The binder covers a stretch of strands and adjoining loops on a Burkholderia heparin lyase I family protein. This surface runs from an aromatic, hydrophobic patch to a polar region containing both basic and acidic side chains. The binder is a three-helix miniprotein of 68 residues that meets it with helices 1 and 3.

Target sequence: MHGKLSTASHFIAANRGRPLGKYVNGRYFWIFAIWSFFLLSMVRPSFAESVIREPNFDNADSKISDFNGSYRLLSEGGRKFNMPYQGQSAQPQFSNRATRPGGRSLKLTIGPSAPGQKENDRSEFTLMHQGDPAGLRLGESRYIGFSIFFDEKNFPPPSGEIIVSQVWQAYKEKKTGPPAFIVMVPGKDDLSFVLATRDDTSEKSTQVPLGHVHFLRNTWNSVVLHVLPRAVNDPSGPGEIQMWLNGKYLGGAHRPWGYAVPNSVNAFDVRVGLYGNPQPVAHSVWIDQVRWGMTQESVTPN

Starting binder sequence: DDAIYRRVYKELQKRIDEWDFDSFSAYAREAIRTEAPDASPEQKREILSILQGFFFDMLEMRDQRRER

Here is the predicted structure of the unmutated complex.
């Protein structure tokens, strides 16, 4: 009903996505001088055309603008990225805690919430926007990659739910919940999370069957999502969503997700960042190597 | 550089209840036409995408407040 994080209590219809193998046949015994020639050819063309967006927080012309605490943009190389803001959220910062020596990451913070605060806190980075010609459409396969870092001081165990990535869908007669999201849940294991989807059949989300999974503290976590949204009754078949963590396939679902829209215009935002229930302590993450592309390899953080 | 984004965001804060997606998009296209006339078609699509993002973000925030 509402776009609040209390949706974590929602029920599951479990479907497993198929593991994706990069190698159809893993036994290439061509150990050979001609290999350097063909290997360079095969690696380069696919890589150049597969990544679509890779904001680079390292760039000297990267800057964050704040509209008097009301909204935020990241500007880089003439391109703008929305940084949605809500509630009690500190200014996003570039940070020297980065995946590469000498690089920068983006630090995002929510909270601490005011006493009695009812509204959620948000500080997100929008990697792809609805309406972008290169964005996500129903029936299209794309990959999201990012690195995310949690430490003890800046991400204490949450007492409520915190989304760390979402695929949100814009539509004229808007449904309020994201059709796909990764949410940190209070639980037995530190940094436990759920990947979940929504479609037109219910306001409640359905978990993707990943088993019992969690992020690691004090190290960079490499996340890849395969996204192929298809609405209920799409004649081309069900949608697909799959997740890898630190190079390991966690699982997926082969089912409708996303909402039917009247036209073929891109209606999705792709976000990495924090959206959480009010909590009395701040929560921060660092994100880096945020990528939007056509293949798993093109977006896998390194 | 950020003038159109700041101005449209301020208008959204005042007028969010007057608009639906189509009427806001018409307003945003007019703002782009008058304030960024020399932008390329690709640049104009990007500006519009950012402004529409403001609209949906603000709708989400308003809907949260009404449910509380």
């Amino acid at each position: 009903m509402h776009g609040k994080l209390s949706t974590a209590s929602h029920f599951i219809a479990a479907n497993r996505g198929r593991p994706l193998g990069k190698y159809v046949n893993g036994r290439y015994f061509w150990i050979f001088a001609i290999w350097s020639f063909f290997l360079l050819s095969m690696v380069r063309p696919s890589f150049a055309e597969s990544v679509i967006r890779e904001p680079n927080f390292d760039n000297a012309d990267s800057k964050i603008s704040d509209f008097n605490g009301s909204y935020r943009l990241l500007s880089e190389g003439g391109r703008k990225f929305n940084m949605p803001y809500q509630g009690q959220s500190a200014q996003p910062q570039f940070s020297n805690r980065a995946t590469r020596p000498g690089g920068r990451s983006l630090k995002l913070t929510i909270g601490p919430s005011a006493p009695g605060q009812k509204e959620n806190d948000r500080s997100e980075f929008t990697l792809m926007h609805q309406g972008d010609p290169a964005g996500l459409r129903l029936g299209e396969s794309r990959y999201i990659g990012f690195s995310i870092f949690f430490d003890e001081k800046n991400f204490p165990p949450p007492s409520g739910e915190i989304i760390v990535s979402q695929v949100w869908q814009a539509y004229k007669e808007k449904k309020t919940g994201p059709p796909a999201f990764i949410v940190m849940v209070p639980g037995k294991d530190d940094l436990s999370f759920v990947l979940a989807t929504r479609d037109d059949t219910s306001e409640k989300s359905t978990q993707v069957p990943l088993g019992h999974v969690h992020f690691l503290r004090n190290t960079w976590n490499s996340v890849v999502l395969h996204v192929l949204p298809r609405a209920v009754n799409d004649p081309s078949g069900p949608g697909e969503i799959q997740m890898w963590l630190n190079g390991k396939y966690l699982g997926g679902a082969h089912r409708p997700w996303g909402y039917a829209v009247p036209n073929s215009v891109n209606a999705f935002d792709v976000r990495v960042g924090l959206y959480g229930n009010p909590q009395p302590v701040a929560h921060s993450v660092w994100i880096d190597q945020v990528r939007w592309g056509m293949t798993q390899e093109s977006v896998t953080p390194n | 550089d950020d003038a159109i984004y700041r101005r449209v965001y301020k208008e959204l804060q005042k007028r969010i209840d007057e608009w639906d997606f189509d009427s806001f998009s018409a307003y945003a296209r007019e703002a782009i036409r008058t304030e960024a006339p020399d932008a390329s078609p690709e640049q104009k699509r990007e500006i519009l995408s950012i402004l529409q993002g403001f609209f949906f973000d603000m709708l989400e925030m308003r809907d949260q407040r009404r449910e509380r």

All structures and binding effects described here are computed predictions, not measurements. Each mutant is made from the best binder so far, called the template, and compared with it.

If we introduce I50L, should we expect the binder to improve?

Result: No, expect no meaningful change, so the template stays. In helix 3, I50 rests against target K80, N82 and H129, and its backbone hydrogen-bonds to N82. Leucine loses that bond and the H129 contact but keeps the remaining packing, which appears to be enough.

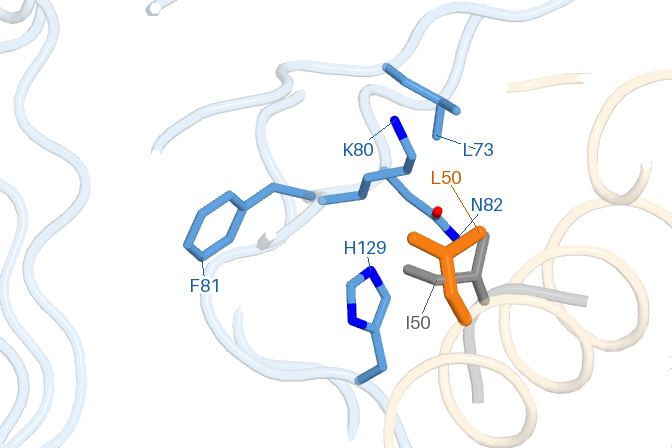
I50L beside target K80, N82 and H129, with the old side chain gray, the new one orange and target residues blue. These views use one predicted model apiece and draw its polar contacts as dashes; the text counts only contacts that most of the models share.

Does R6E leave binding unchanged?

Result: Yes, predicted binding is about the same, and the mutation is not kept. R6, in helix 1, only grazes target D66, F67 and N68. Glutamate instead lies against target Y71 and makes a backbone hydrogen bond to it, with no evident benefit.

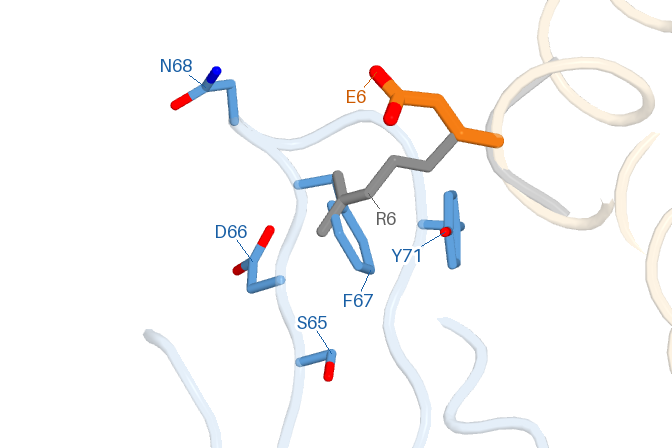
R6E with target D66, F67, N68 and Y71.

True or false: the Y5R mutant binds less tightly than the template.

Result: True, it is predicted to bind far less tightly, and Y5 stays. This helix 1 tyrosine nestles against target F67, L73 and K80. A flexible, charged arginine probably suits that largely hydrophobic patch poorly, although the mutant cannot be placed reliably enough to describe its contacts.

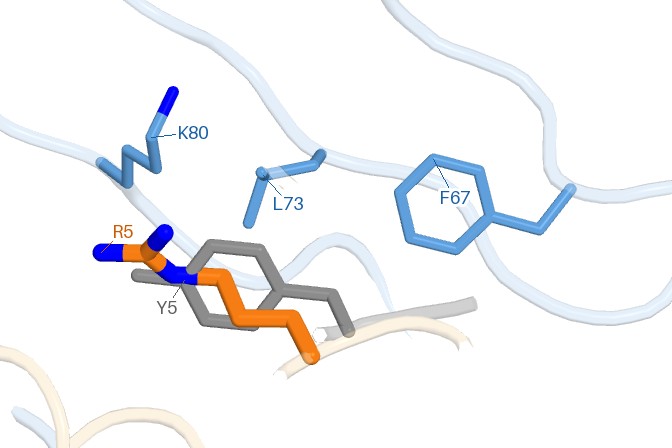
Y5R with target F67, L73 and K80.

Is F54M expected to increase affinity for the target?

Result: Yes, an increase is expected, and this mutant becomes the template. In helix 3, F54 touches target F67, Y71, L73 and N82, whereas methionine retains only Y71. The shrinking contacts do not explain the gain, though a flexible side chain may fit more easily than a rigid ring.

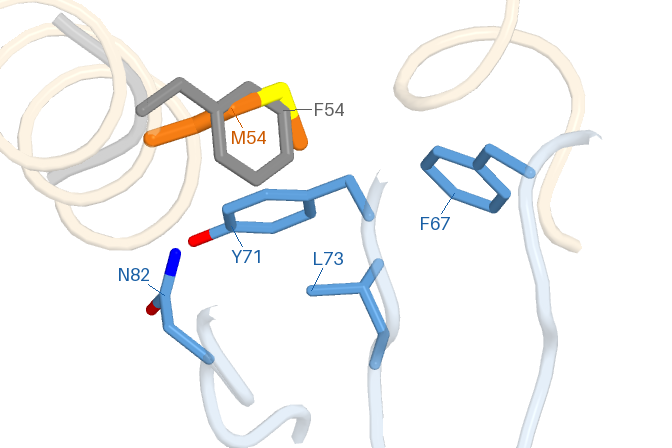
F54M with target F67, Y71, L73 and N82.

Should we expect the binder to improve with F21H/S49E?

Result: No, expect a decline; neither mutation is kept. F21, in helix 2, hardly reaches target Q130, and histidine finds no lasting contact. S49, in helix 3, hydrogen-bonds to target H129, while glutamate gives up that bonding and brings its negative charge near target D132. This is a plausible cause, but F21H may contribute.

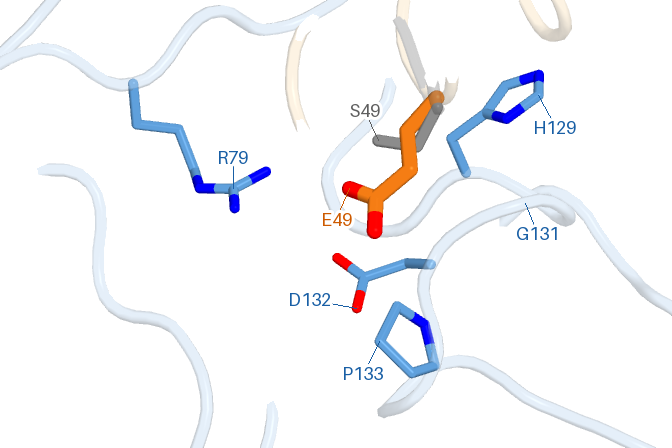
S49E with target H129, G131 and D132.

Is binding unchanged by R6K/G53H?

Result: No, predicted binding falls sharply, and the template stands. Lysine at binder position 6 touches target F67, as arginine does in the template. G53, in helix 3, skims target Y71 and N82, whereas histidine hydrogen-bonds to both and to D269. Meanwhile binder Y9, D57 and R65 lose contacts, suggesting that the added bulk disturbs the fit, though neither mutation is tested alone.

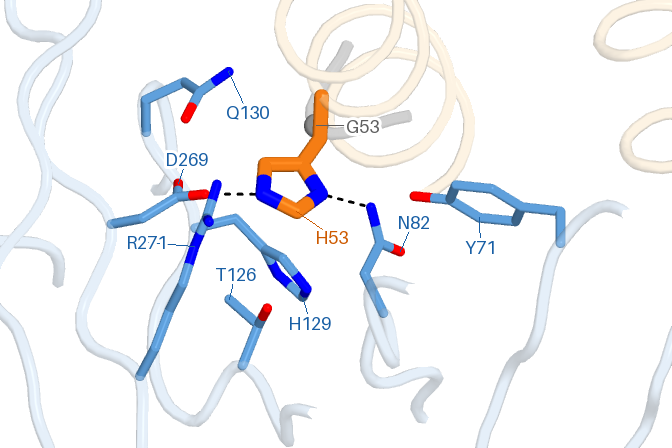
G53H with target Y71, N82, T126, H129 and D269.

True or false: E60Q weakens binding relative to the template.

Result: True, modelled binding is weaker, so E60 stays. This helix 3 glutamate forms salt bridges with target R122 and R271 and leans on W168. Glutamine keeps the W168 contact and hydrogen-bonds to R271, but in this template that apparently does not make up for the lost salt bridges.

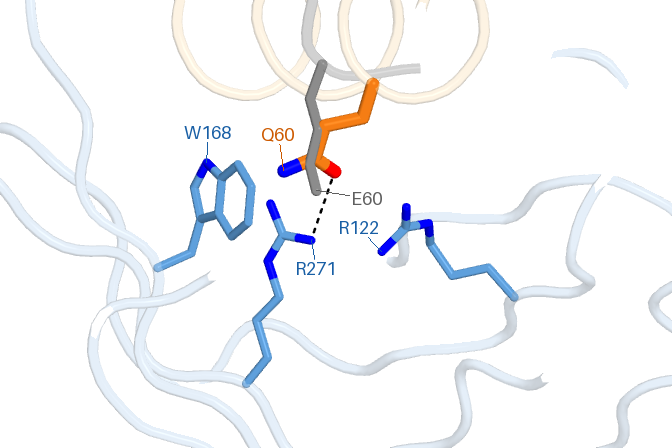
E60Q with target R122, W168 and R271.

Is Q64E expected to raise affinity?

Result: Yes, a rise is expected, and E64 enters the template. Near the end of helix 3, Q64 hydrogen-bonds to target R122 and Y275. Glutamate forms a salt bridge with R122 and hydrogen-bonds to target Q86, N120 and Y275. It probably helps by adding a complementary charge with little change in shape.

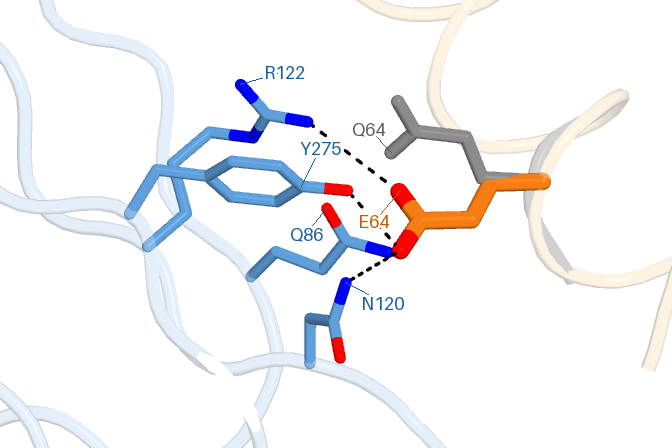
Q64E with target Q86, N120, R122 and Y275.

If we introduce Y9V/M61I, should we expect an improvement?

Result: Yes, improvement is expected, and both mutations are carried forward. In helix 1, Y9 contacts target F67, S70 and Y71, while valine reaches only F67. In helix 3, isoleucine sits against target Q86 just as M61 does. These contacts offer no clear explanation, and neither mutation can be credited separately.

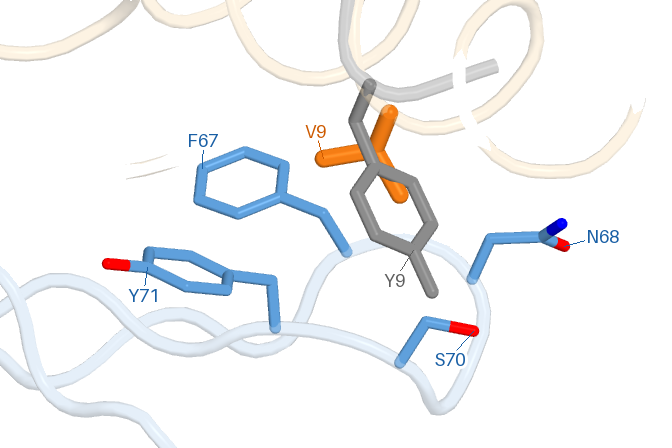
Y9V with target F67, S70 and Y71.

Does E46A leave binding as it is?

Result: Yes, computed binding is essentially unchanged, and the template keeps E46. Alanine removes this helix 3 residue's salt bridge to target R79 and makes no stable contact of its own. The bridge seems to add little, as is common when water competes for the charges.

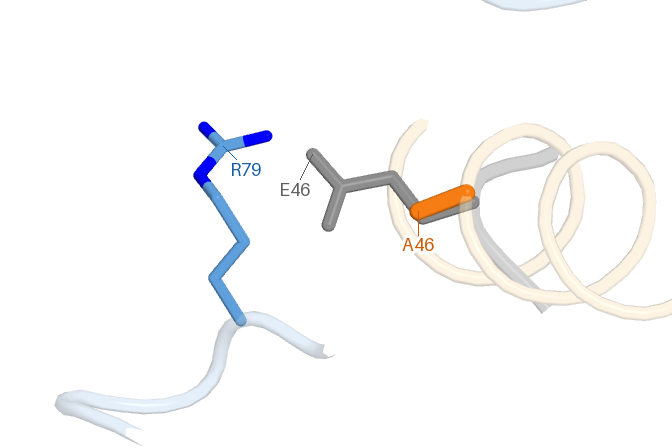
E46A with target R79.

True or false: the Q13N/F56V mutant binds less tightly than the template.

Result: False; predicted binding is roughly equal, and the pair is set aside. In helix 1, Q13 hydrogen-bonds to target N68 and S70, while the shorter asparagine holds only S70. In helix 3, valine preserves the contact of F56 with target Q130 and trades A170 for W168. Together, the smaller side chains appear tolerated.

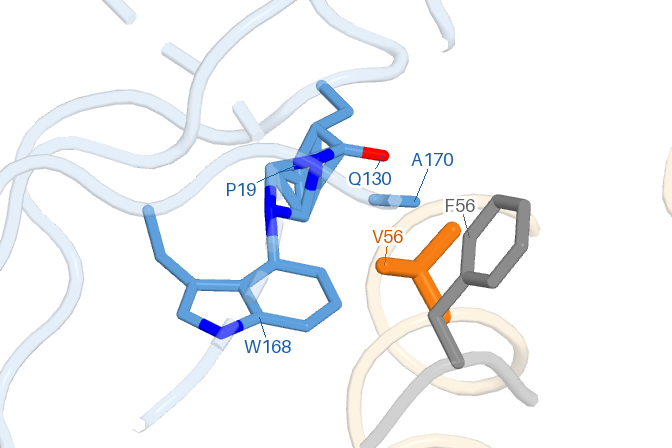
F56V with target Q130, W168 and A170.

Is E60L expected to increase affinity?

Result: No; no real change is expected, and E60 remains. Leucine still rests on target W168 but cannot form the salt bridges to R122 and R271. Given the decline with glutamine, perhaps leucine's hydrophobic packing compensates better, or binder E64, now paired with target R122, makes the charge at position 60 less important.

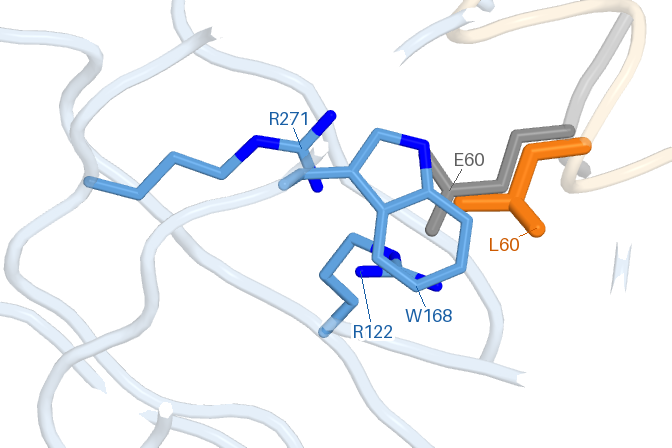
E60L with target R122, W168 and R271.

Should we expect R68G to improve the binder?

Result: No, expect no meaningful change; the template is retained. The binder's terminal R68 lies along target K118 and forms a salt bridge with E119, whereas glycine merely brushes K118. Contacts at a chain end may be too mobile to contribute much.

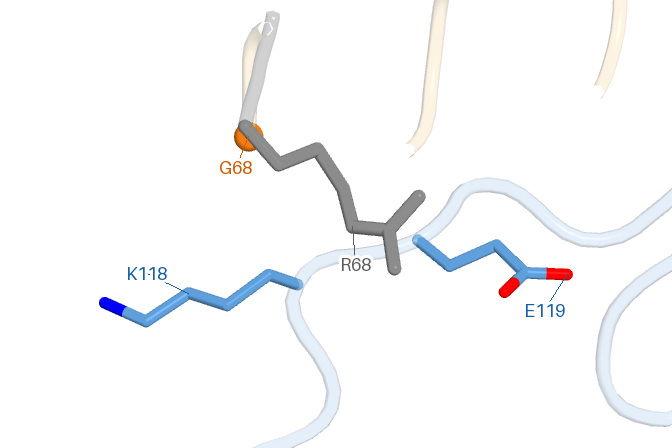
R68G with target K118 and E119.

Does M54W/I61Y leave binding unchanged?

Result: No, predicted binding drops steeply, and both helix 3 mutations are discarded. Where M54 touches only target Y71, tryptophan also reaches F67 and L73 and hydrogen-bonds to N82. Tyrosine keeps the contact of I61 with target Q86 and adds a hydrogen bond to E119. However, the binder shifts, and its S49 and I50 lose their hydrogen bonds to target H129 and N82, respectively. Either large ring, or both, may force the move.

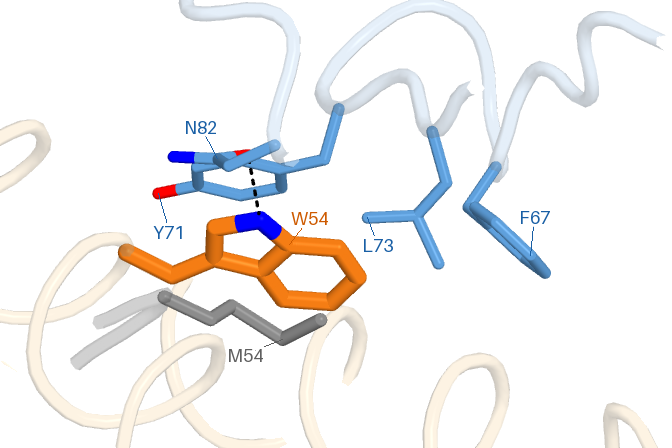
M54W with target F67, Y71, L73 and N82.

The best design overall carries Y9V/F54M/M61I/Q64E. It is predicted to bind far better than the starting binder, and its interface is modelled with confidence.

Final binder sequence: DDAIYRRVVKELQKRIDEWDFDSFSAYAREAIRTEAPDASPEQKREILSILQGMFFDMLEIRDERRER

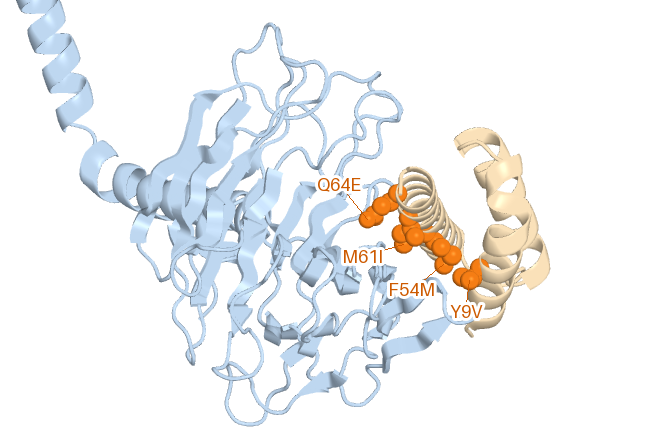
The final complex, with the target pale blue, the binder pale orange and the side chains that differ from the start as orange spheres.

What does this target want from a binder?

At the hydrophobic patch around target F67, Y71 and L73, the predictions favor tyrosine at binder position 5, methionine over phenylalanine at 54, and either isoleucine or leucine at 50. Valine at 9 and isoleucine at 61 are favored as a pair. In the polar region, they favor glutamate at binder position 64, facing target R122, and glutamate at 60, where leucine also serves in a template containing E64. The salt bridges of binder E46 and R68 each appear dispensable.

The predictions argue against arginine at binder position 5 and glutamine at 60. Less certainly, because these mutations come in pairs, they favor keeping S49 and G53 and avoiding an acid beside target D132, bulk at 53, and large rings at 54 and 61 together. Overall, they favor side chains that suit the available space and charge over those that simply touch more of the target.